Student: The target is a bacterial four helix bundle protein: MHVNKLEDLIVWQEAKKLLIDVYSLTKKFPADEKYNLVKHIKECARNIPGNIAEGFGRFHYQDSARFYRIARGSLNELKSDIYCSLDLSYIDKADFENISKQVEYVGKLLNGTVRSLNKFNTNH

The starting design is a 66-residue minibinder: MKLEKYFAIARTPSGEIKEAEFLVETPDDKEADEDYIADRVDEVIERVYEKFPNVEVSHALPIIEN

Here is the predicted structure of the unmutated complex.
Amino acid sequence: MHVNKLEDLIVWQEAKKLLIDVYSLTKKFPADEKYNLVKHIKECARNIPGNIAEGFGRFHYQDSARFYRIARGSLNELKSDIYCSLDLSYIDKADFENISKQVEYVGKLLNGTVRSLNKFNTNH
Amino acid sequence: MKLEKYFAIARTPSGEIKEAEFLVETPDDKEADEDYIADRVDEVIERVYEKFPNVEVSHALPIIEN
């Protein structure tokens, strides 16, 4: 049972750090965004480590890759919301750069592993 | 050169789960990008095939070294 290895996954740890930072960041947002932009941002942030964990719990490549791709989708939605948050002046440039670097790193980890696994599972 | 630890999961045709950890040499001066990560994962998958013939690899991911 490899469930105990989830805590050791660098991609999951980075996704969790991103979640924590995003939740903290939304405390600056106007109250009228609580059920709009803040809600959507928090949902995307939770879906990233949640779908990584779901994929990691699968034993077939196609199942695991599907969930990793869902996590990438949520990562892209979060990226869009963070750009919008900067443009709306809800966050400053330092906050934007910090979150953007974390988004990029999690994305690179997911993209790299999915690309390689797909290559070997398609050609074998 | 530094060593990074990777965890891999593979499955035999009979459904038996195989798990392995590998230390992978990485260039100190490489930035962690998608190509760099994919190259390291390629190496891990190749080592899995060497260790366990006739398996399907479902995961190969870097892990925290303990």
């Amino acid at each position: 049972m490899h469930v105990n290895k989830l805590e050791d996954l660098i991609v999951w740890q980075e996704a969790k750090k991103l979640l924590i930072d995003v939740y903290s960041l939304t405390k600056k947002f106007p109250a009228d965004e609580k059920y709009n932009l803040v809600k959507h941002i928090k949902e995307c942030a939770r879906n990233i480590p949640g779908n990584i964990a779901e994929g990691f719990g699968r034993f077939h490549y196609q199942d695991s890759a599907r969930f990793y791709r869902i996590a990438r989708g949520s990562l892209n939605e979060l990226k869009s919301d963070i750009y919008c948050s900067l443009d709306l002046s809800y966050i400053d440039k330092a906050d934007f750069e910090n979150i953007s670097k974390q988004v990029e790193y999690v994305g690179k980890l997911l993209n790299g592993t999915v690309r390689s696994l797909n290559k070997f599972n398609t050609n074998h | 050169m530094k060593l990074e630890k990777y965890f891999a999961i593979a499955r035999t045709p009979s459904g038996e789960i195989k798990e392995a950890e590998f230390l992978v040499e990485t260039p100190d001066d490489k930035e962690a990008d998608e190509d760099y990560i994919a190259d390291r994962v390629d190496e891990v998958i190749e080592r899995v095939y060497e260790k366990f013939p006739n398996v399907e690899v479902s995961h190969a991911l870097p892990i925290i070294e303990n």

Where do they meet?

Tutor: The binder's first helix lies along the target helix running from K108 to F120. Its strands cover the target's F56, F59, H60 and Y68, while its tail pairs with the target backbone at D8 and I10. All structures and outcomes here are computed, not measured in an assay.

Student: Does the binder replacement I37→M compromise recognition of the target?

Tutor: Yes, predicted recognition suffers. In the binder's helix, I37 rests against target K108, L109 and G112. Methionine keeps only G112, suggesting that its long, flexible chain fits less snugly. The starting design remains the parent, our best so far.

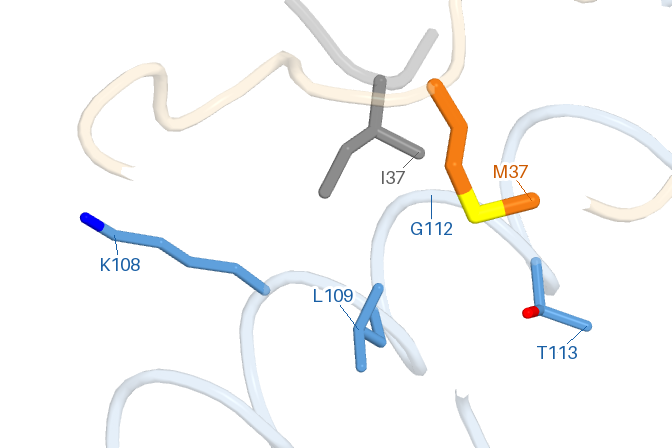
I37→M, with the old side chain gray, the new one orange, and target K108, L109, G112 and T113 blue. Only one of the repeated predictions is pictured each time, with dashes for its possible hydrogen bonds; the text follows the consensus of the predictions, so the two can differ.

Student: Explain what E19→R with E34→D does to binding.

Tutor: It impairs predicted binding. Position 19, on the second strand, only grazes the target either way. The shorter aspartate loses helix residue E34's hydrogen bond to target N111 and salt bridge to R115, a plausible cause, though not an isolated one.

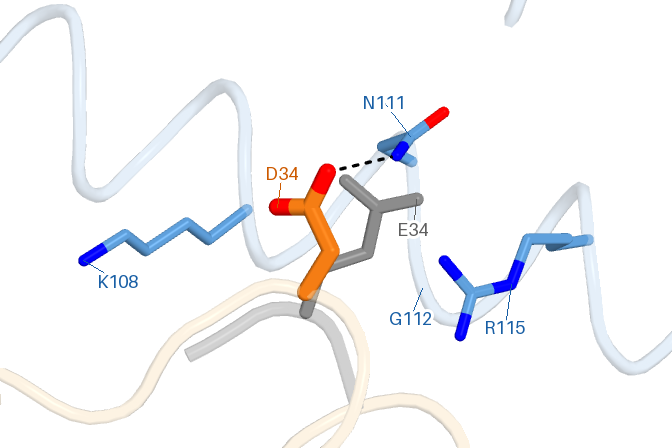
E34→D beside target K108, N111, G112 and R115.

Student: How do E34→W and P62→V change affinity?

Tutor: They probably lower it greatly, and no reliable pose emerges. Tryptophan removes the charge facing target R115, while valine may loosen the third strand where it pairs with target I10. Either could be responsible.

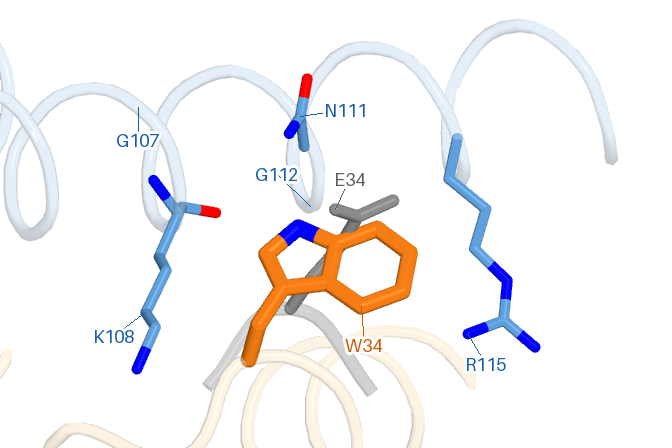
E34→W near target K108, N111 and R115.

Student: Would ordering D33→T with I45→V give me a better binder?

Tutor: Yes, a better one is predicted, and it becomes the parent. Loop position 33 still just brushes target K108. In the helix, the smaller valine keeps target F120 but gives up L117. These contacts don't explain the gain.

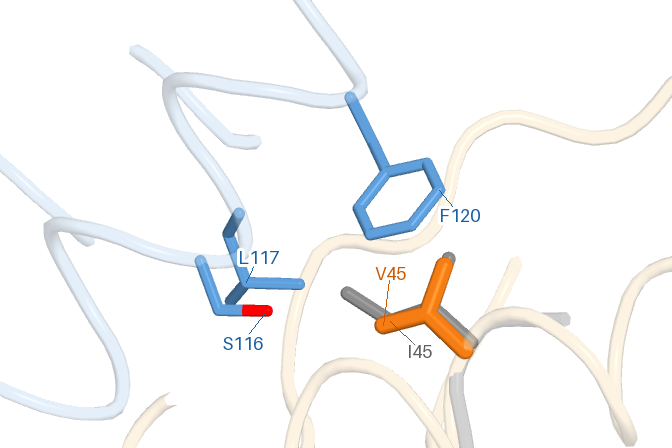
I45→V beside target S116, L117 and F120.

Student: Could L61→F boost binding?

Tutor: No, predicted binding stays level, so the parent stands. On the third strand, leucine touches target L9 and T113. The larger ring adds V11 and Y68, without evident benefit in this mutant.

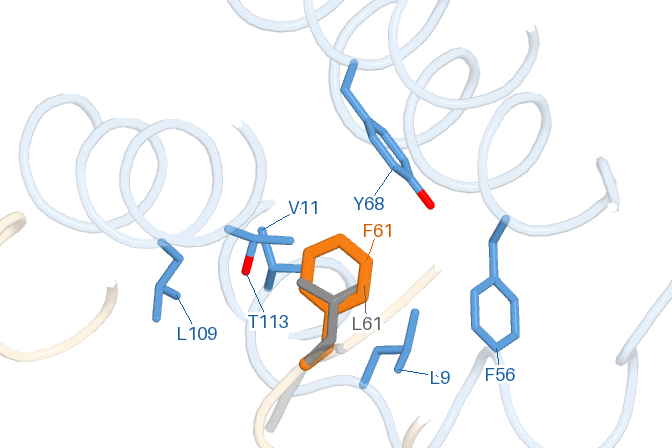
L61→F among target L9, V11, Y68 and T113.

Student: Does R11→I with L61→F compromise recognition?

Tutor: Yes, severely in the prediction, which cannot place the binder reliably. First-strand R11 lies against target H60 and hydrogen-bonds to it, a bond isoleucine's side chain cannot make. Since L61→F alone is neutral on this parent, suspicion falls on losing the arginine.

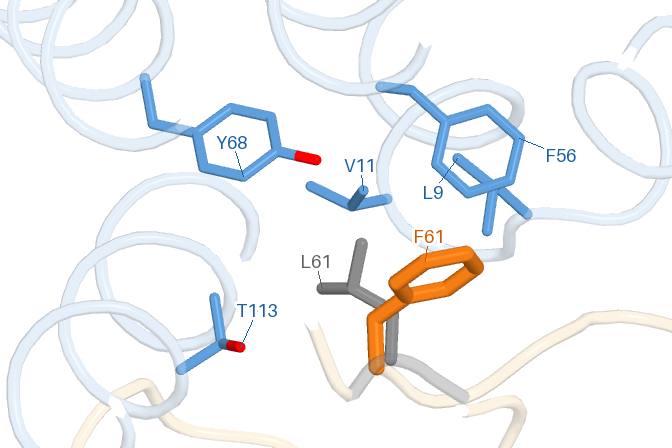
L61→F, laid onto the parent's pose, near target L9, V11, Y68 and T113.

Student: Explain what I64→P does to binding.

Tutor: It sharply impairs modelled binding and leaves the pose uncertain. In the tail loop, I64 touches target D8, and their backbones share a hydrogen bond. Proline lacks an amide hydrogen and restricts the chain, so it probably disrupts that pairing.

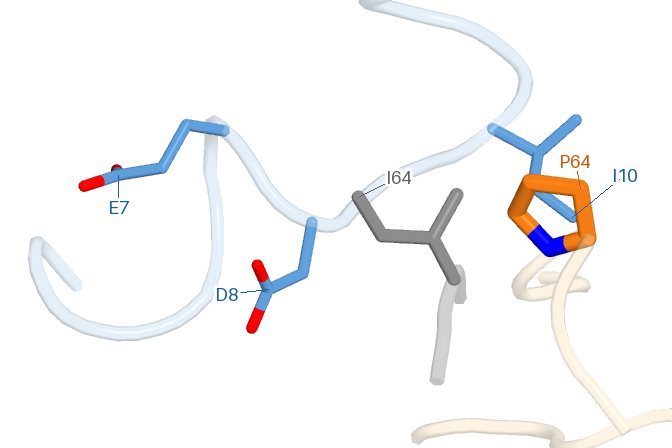
I64→P, laid onto the parent's pose, beside target E7, D8 and I10.

Student: How do I37→V and I64→E change affinity?

Tutor: Predicted affinity falls steeply. Valine keeps target L109 and trades K108 for G112. Glutamate preserves the backbone pairing and hydrogen-bonds to target Q13, but brings its negative charge close to D8. Repulsion may contribute, as may the altered helix packing.

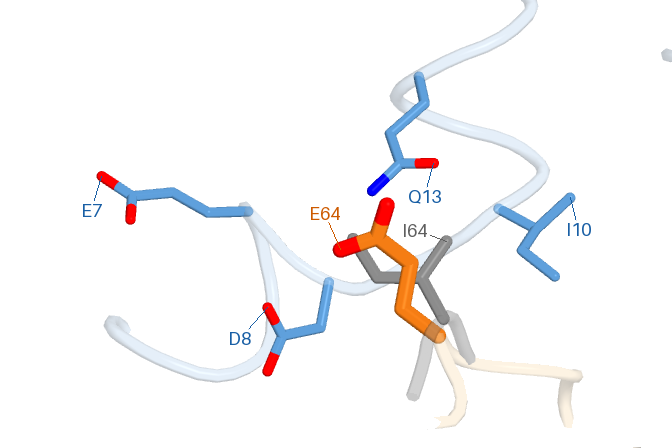
I64→E beside target E7, D8, I10 and Q13.

Student: Would ordering A32→M with D42→S give me a better binder?

Tutor: No, an equivalent one is expected, so neither is kept. Loop position 32 loses its backbone hydrogen bond to target K108. In the helix, serine retains target S116 and F120 and swaps the K119 salt bridge for a hydrogen bond, perhaps an adequate substitute.

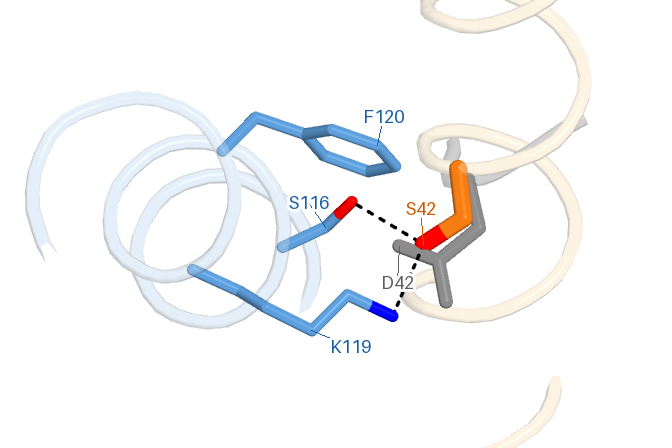
D42→S beside target S116, K119 and F120.

Student: Could A32→M with H59→S boost binding?

Tutor: Yes, predicted binding rises, and this mutant becomes the parent. M32 only skims target K108. On the third strand, serine keeps histidine's hydrogen bond to target Y68 but drops F56, R58 and S64. Meanwhile, binder I9 and R11 gain contacts with target F59, and binder E56 with target Y61. A smaller residue may let the sheet settle, though neither replacement is tested alone.

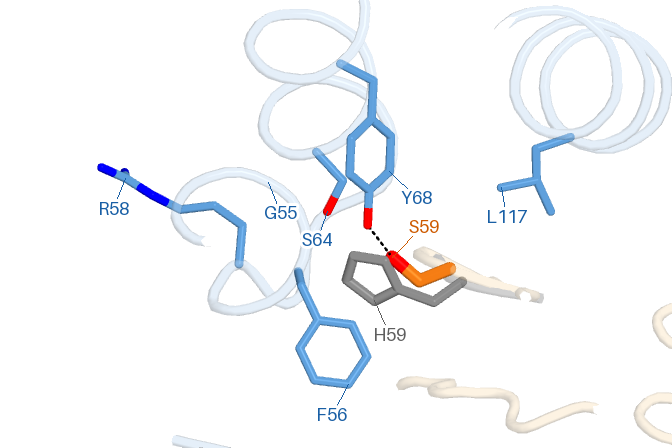
H59→S among target F56, R58, S64 and Y68.

Student: Does T33→I compromise recognition?

Tutor: Yes, predicted recognition is badly compromised. Threonine hardly reaches target K108, and isoleucine makes no lasting contact. However, its neighbour E34 loses its hold on target N111 and R115. A polar residue here may help position the start of the binder's helix.

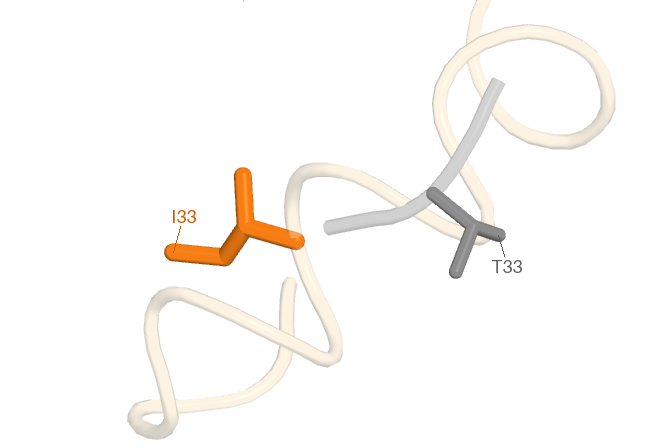
T33→I, with the parent laid onto the mutant's pose.

Student: Explain what R11→Q with A38→N does to binding.

Tutor: It impairs computed binding. Glutamine still touches target F59, but loses arginine's hydrogen bonds to that residue's backbone and to H60. Helix position 38 shifts from target G112 to R115, whose salt bridges to binder E34 and D35 disappear. Either disturbance could matter.

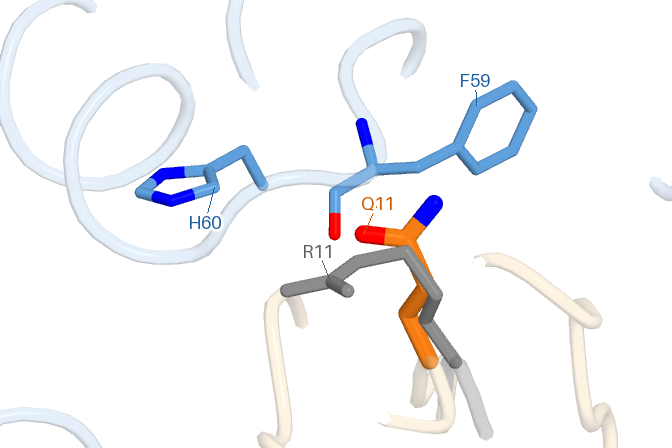
R11→Q beside target F59 and H60.

Student: How does D42→N change affinity?

Tutor: Predicted affinity is about unchanged, and the parent stays. Asparagine loses the salt bridge to target K119 but still bonds with S116 and lies against F120, so the charge seems dispensable.

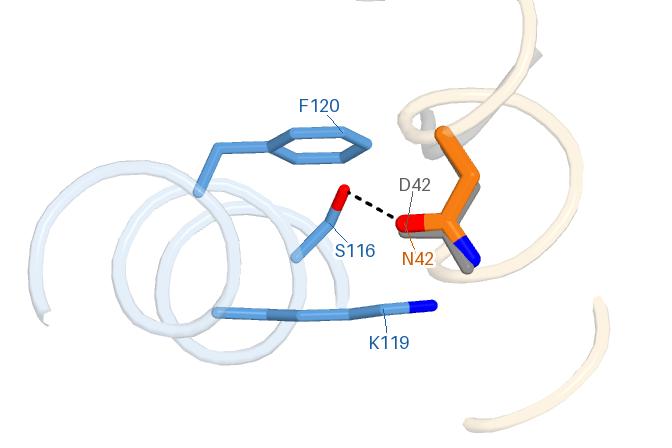
D42→N beside target S116, K119 and F120.

Student: Would ordering L61→F on the current parent give me a better binder?

Tutor: Yes, the prediction is better, making this the new parent. The ring keeps leucine's contacts with target L9 and T113 and adds V11, Y68 and, this time, L110. Binder P62 also gains target L109. The parent has acquired M32 and S59 since the neutral result, and the smaller, nearby S59 may let the ring sit deeper.

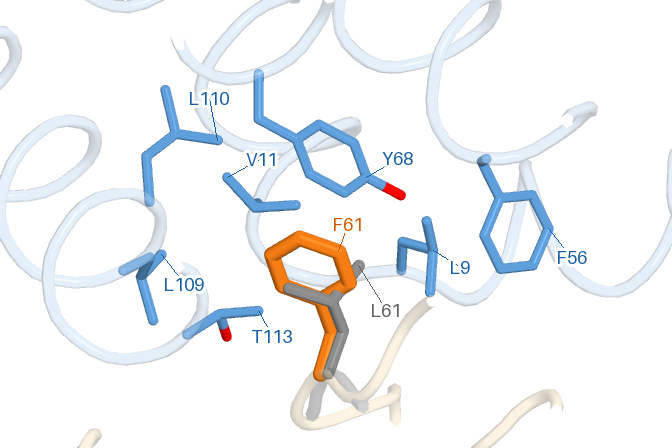
L61→F among target L9, V11, Y68, L110 and T113.

Student: Could T33→D with A60→Q boost binding?

Tutor: No, expected binding drops heavily, with no dependable pose. Third-strand A60 bonds to target T113 through its backbone, so glutamine may crowd a close approach. Aspartate restores the starting residue near target K108, but its share of the loss is unknown.

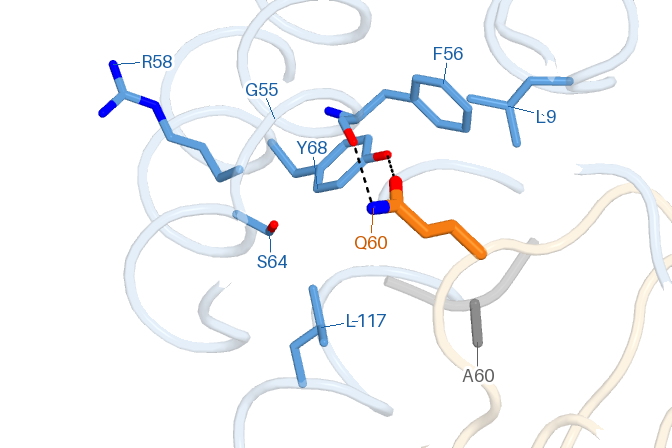
A60→Q among target F56, S64, Y68 and L117.

Student: Does D35→R with E46→K compromise recognition?

Tutor: Yes, modelled recognition weakens. Both reverse charges on the binder's helix. Lysine still touches target F120, but arginine finds no stable partner, and the salt bridges from positions 34 and 35 to target R115 vanish. That loss is a plausible but unproven cause.

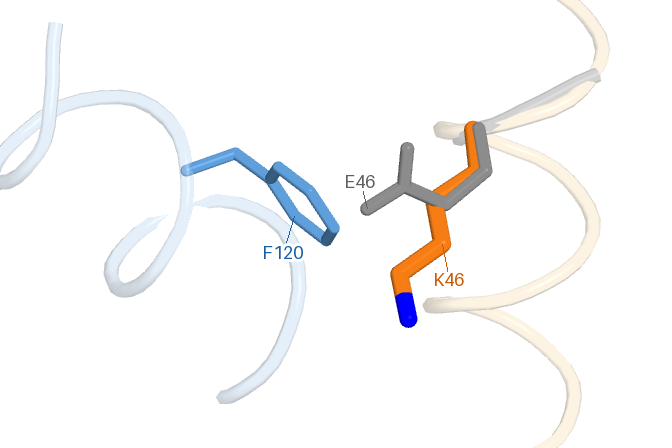
E46→K beside target F120.

Student: How do F7→T and V41→A change affinity?

Tutor: Computed affinity falls greatly, and the binder has no convincing placement. First-strand F7 covers target K5 and F56, while helix residue V41 meets target S116 and L117. Shrinking both probably strips away useful nonpolar packing.

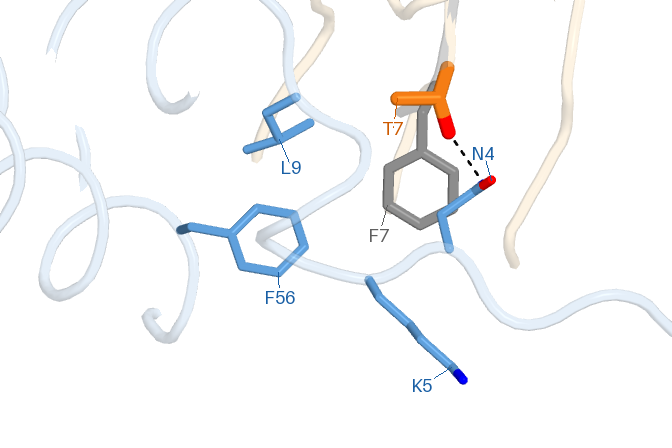
F7→T near target N4, K5, L9 and F56.

Student: Would ordering I9→V with A10→G give me a better binder?

Tutor: No, an equivalent one is predicted, so the parent stays. On the first strand, valine keeps target F59 but loses H2 and F56. Binder S59 picks up F56, perhaps compensating. Position 10 makes no persistent contact either way.

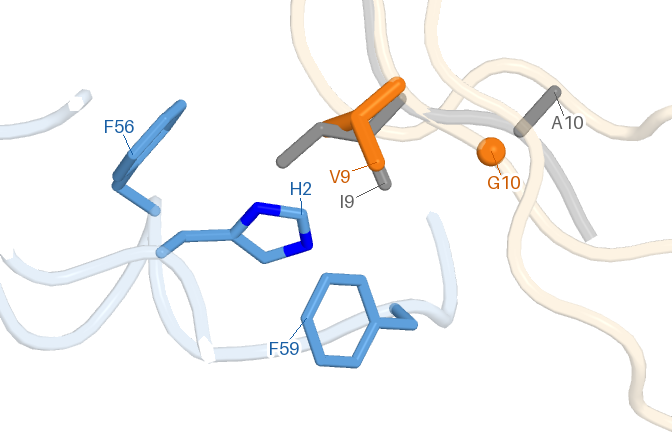
I9→V and A10→G near target H2, F56 and F59.

Student: Which design is best overall?

Tutor: The one carrying A32→M, D33→T, I45→V, H59→S and L61→F, predicted to bind far better than the start: MKLEKYFAIARTPSGEIKEAEFLVETPDDKEMTEDYIADRVDEVVERVYEKFPNVEVSSAFPIIEN

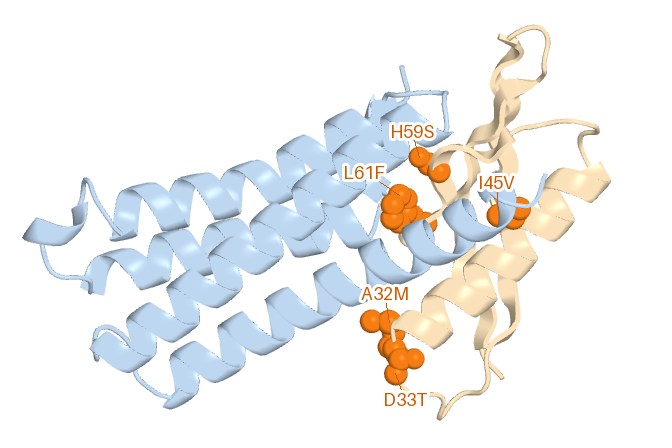
The final complex, with the target pale blue, the binder pale orange, and side chains that differ from the start as orange spheres.

Student: What does this target want from a binder?

Tutor: The predictions favor nonpolar packing bordered by polar contacts. On the binder's sheet, that means F61 against target L9, V11, Y68 and L110, in the company of a small S59, with F7 on target F56 and R11 bonding to target F59 and H60. On the binder's helix, they favor I37 against target L109 and G112, V41 against L117, V45 against F120, and acids at 34 and 35 facing target R115. Binder position 42 tolerates neutral hydrogen-bonding side chains.

They argue against isoleucine at binder position 33, methionine at 37 and proline at 64, where the backbone pairs with the target. Less certainly, because the evidence comes from paired replacements, they also discourage larger residues at 38 and 60, a positive charge facing target R115, and a negative one beside target D8.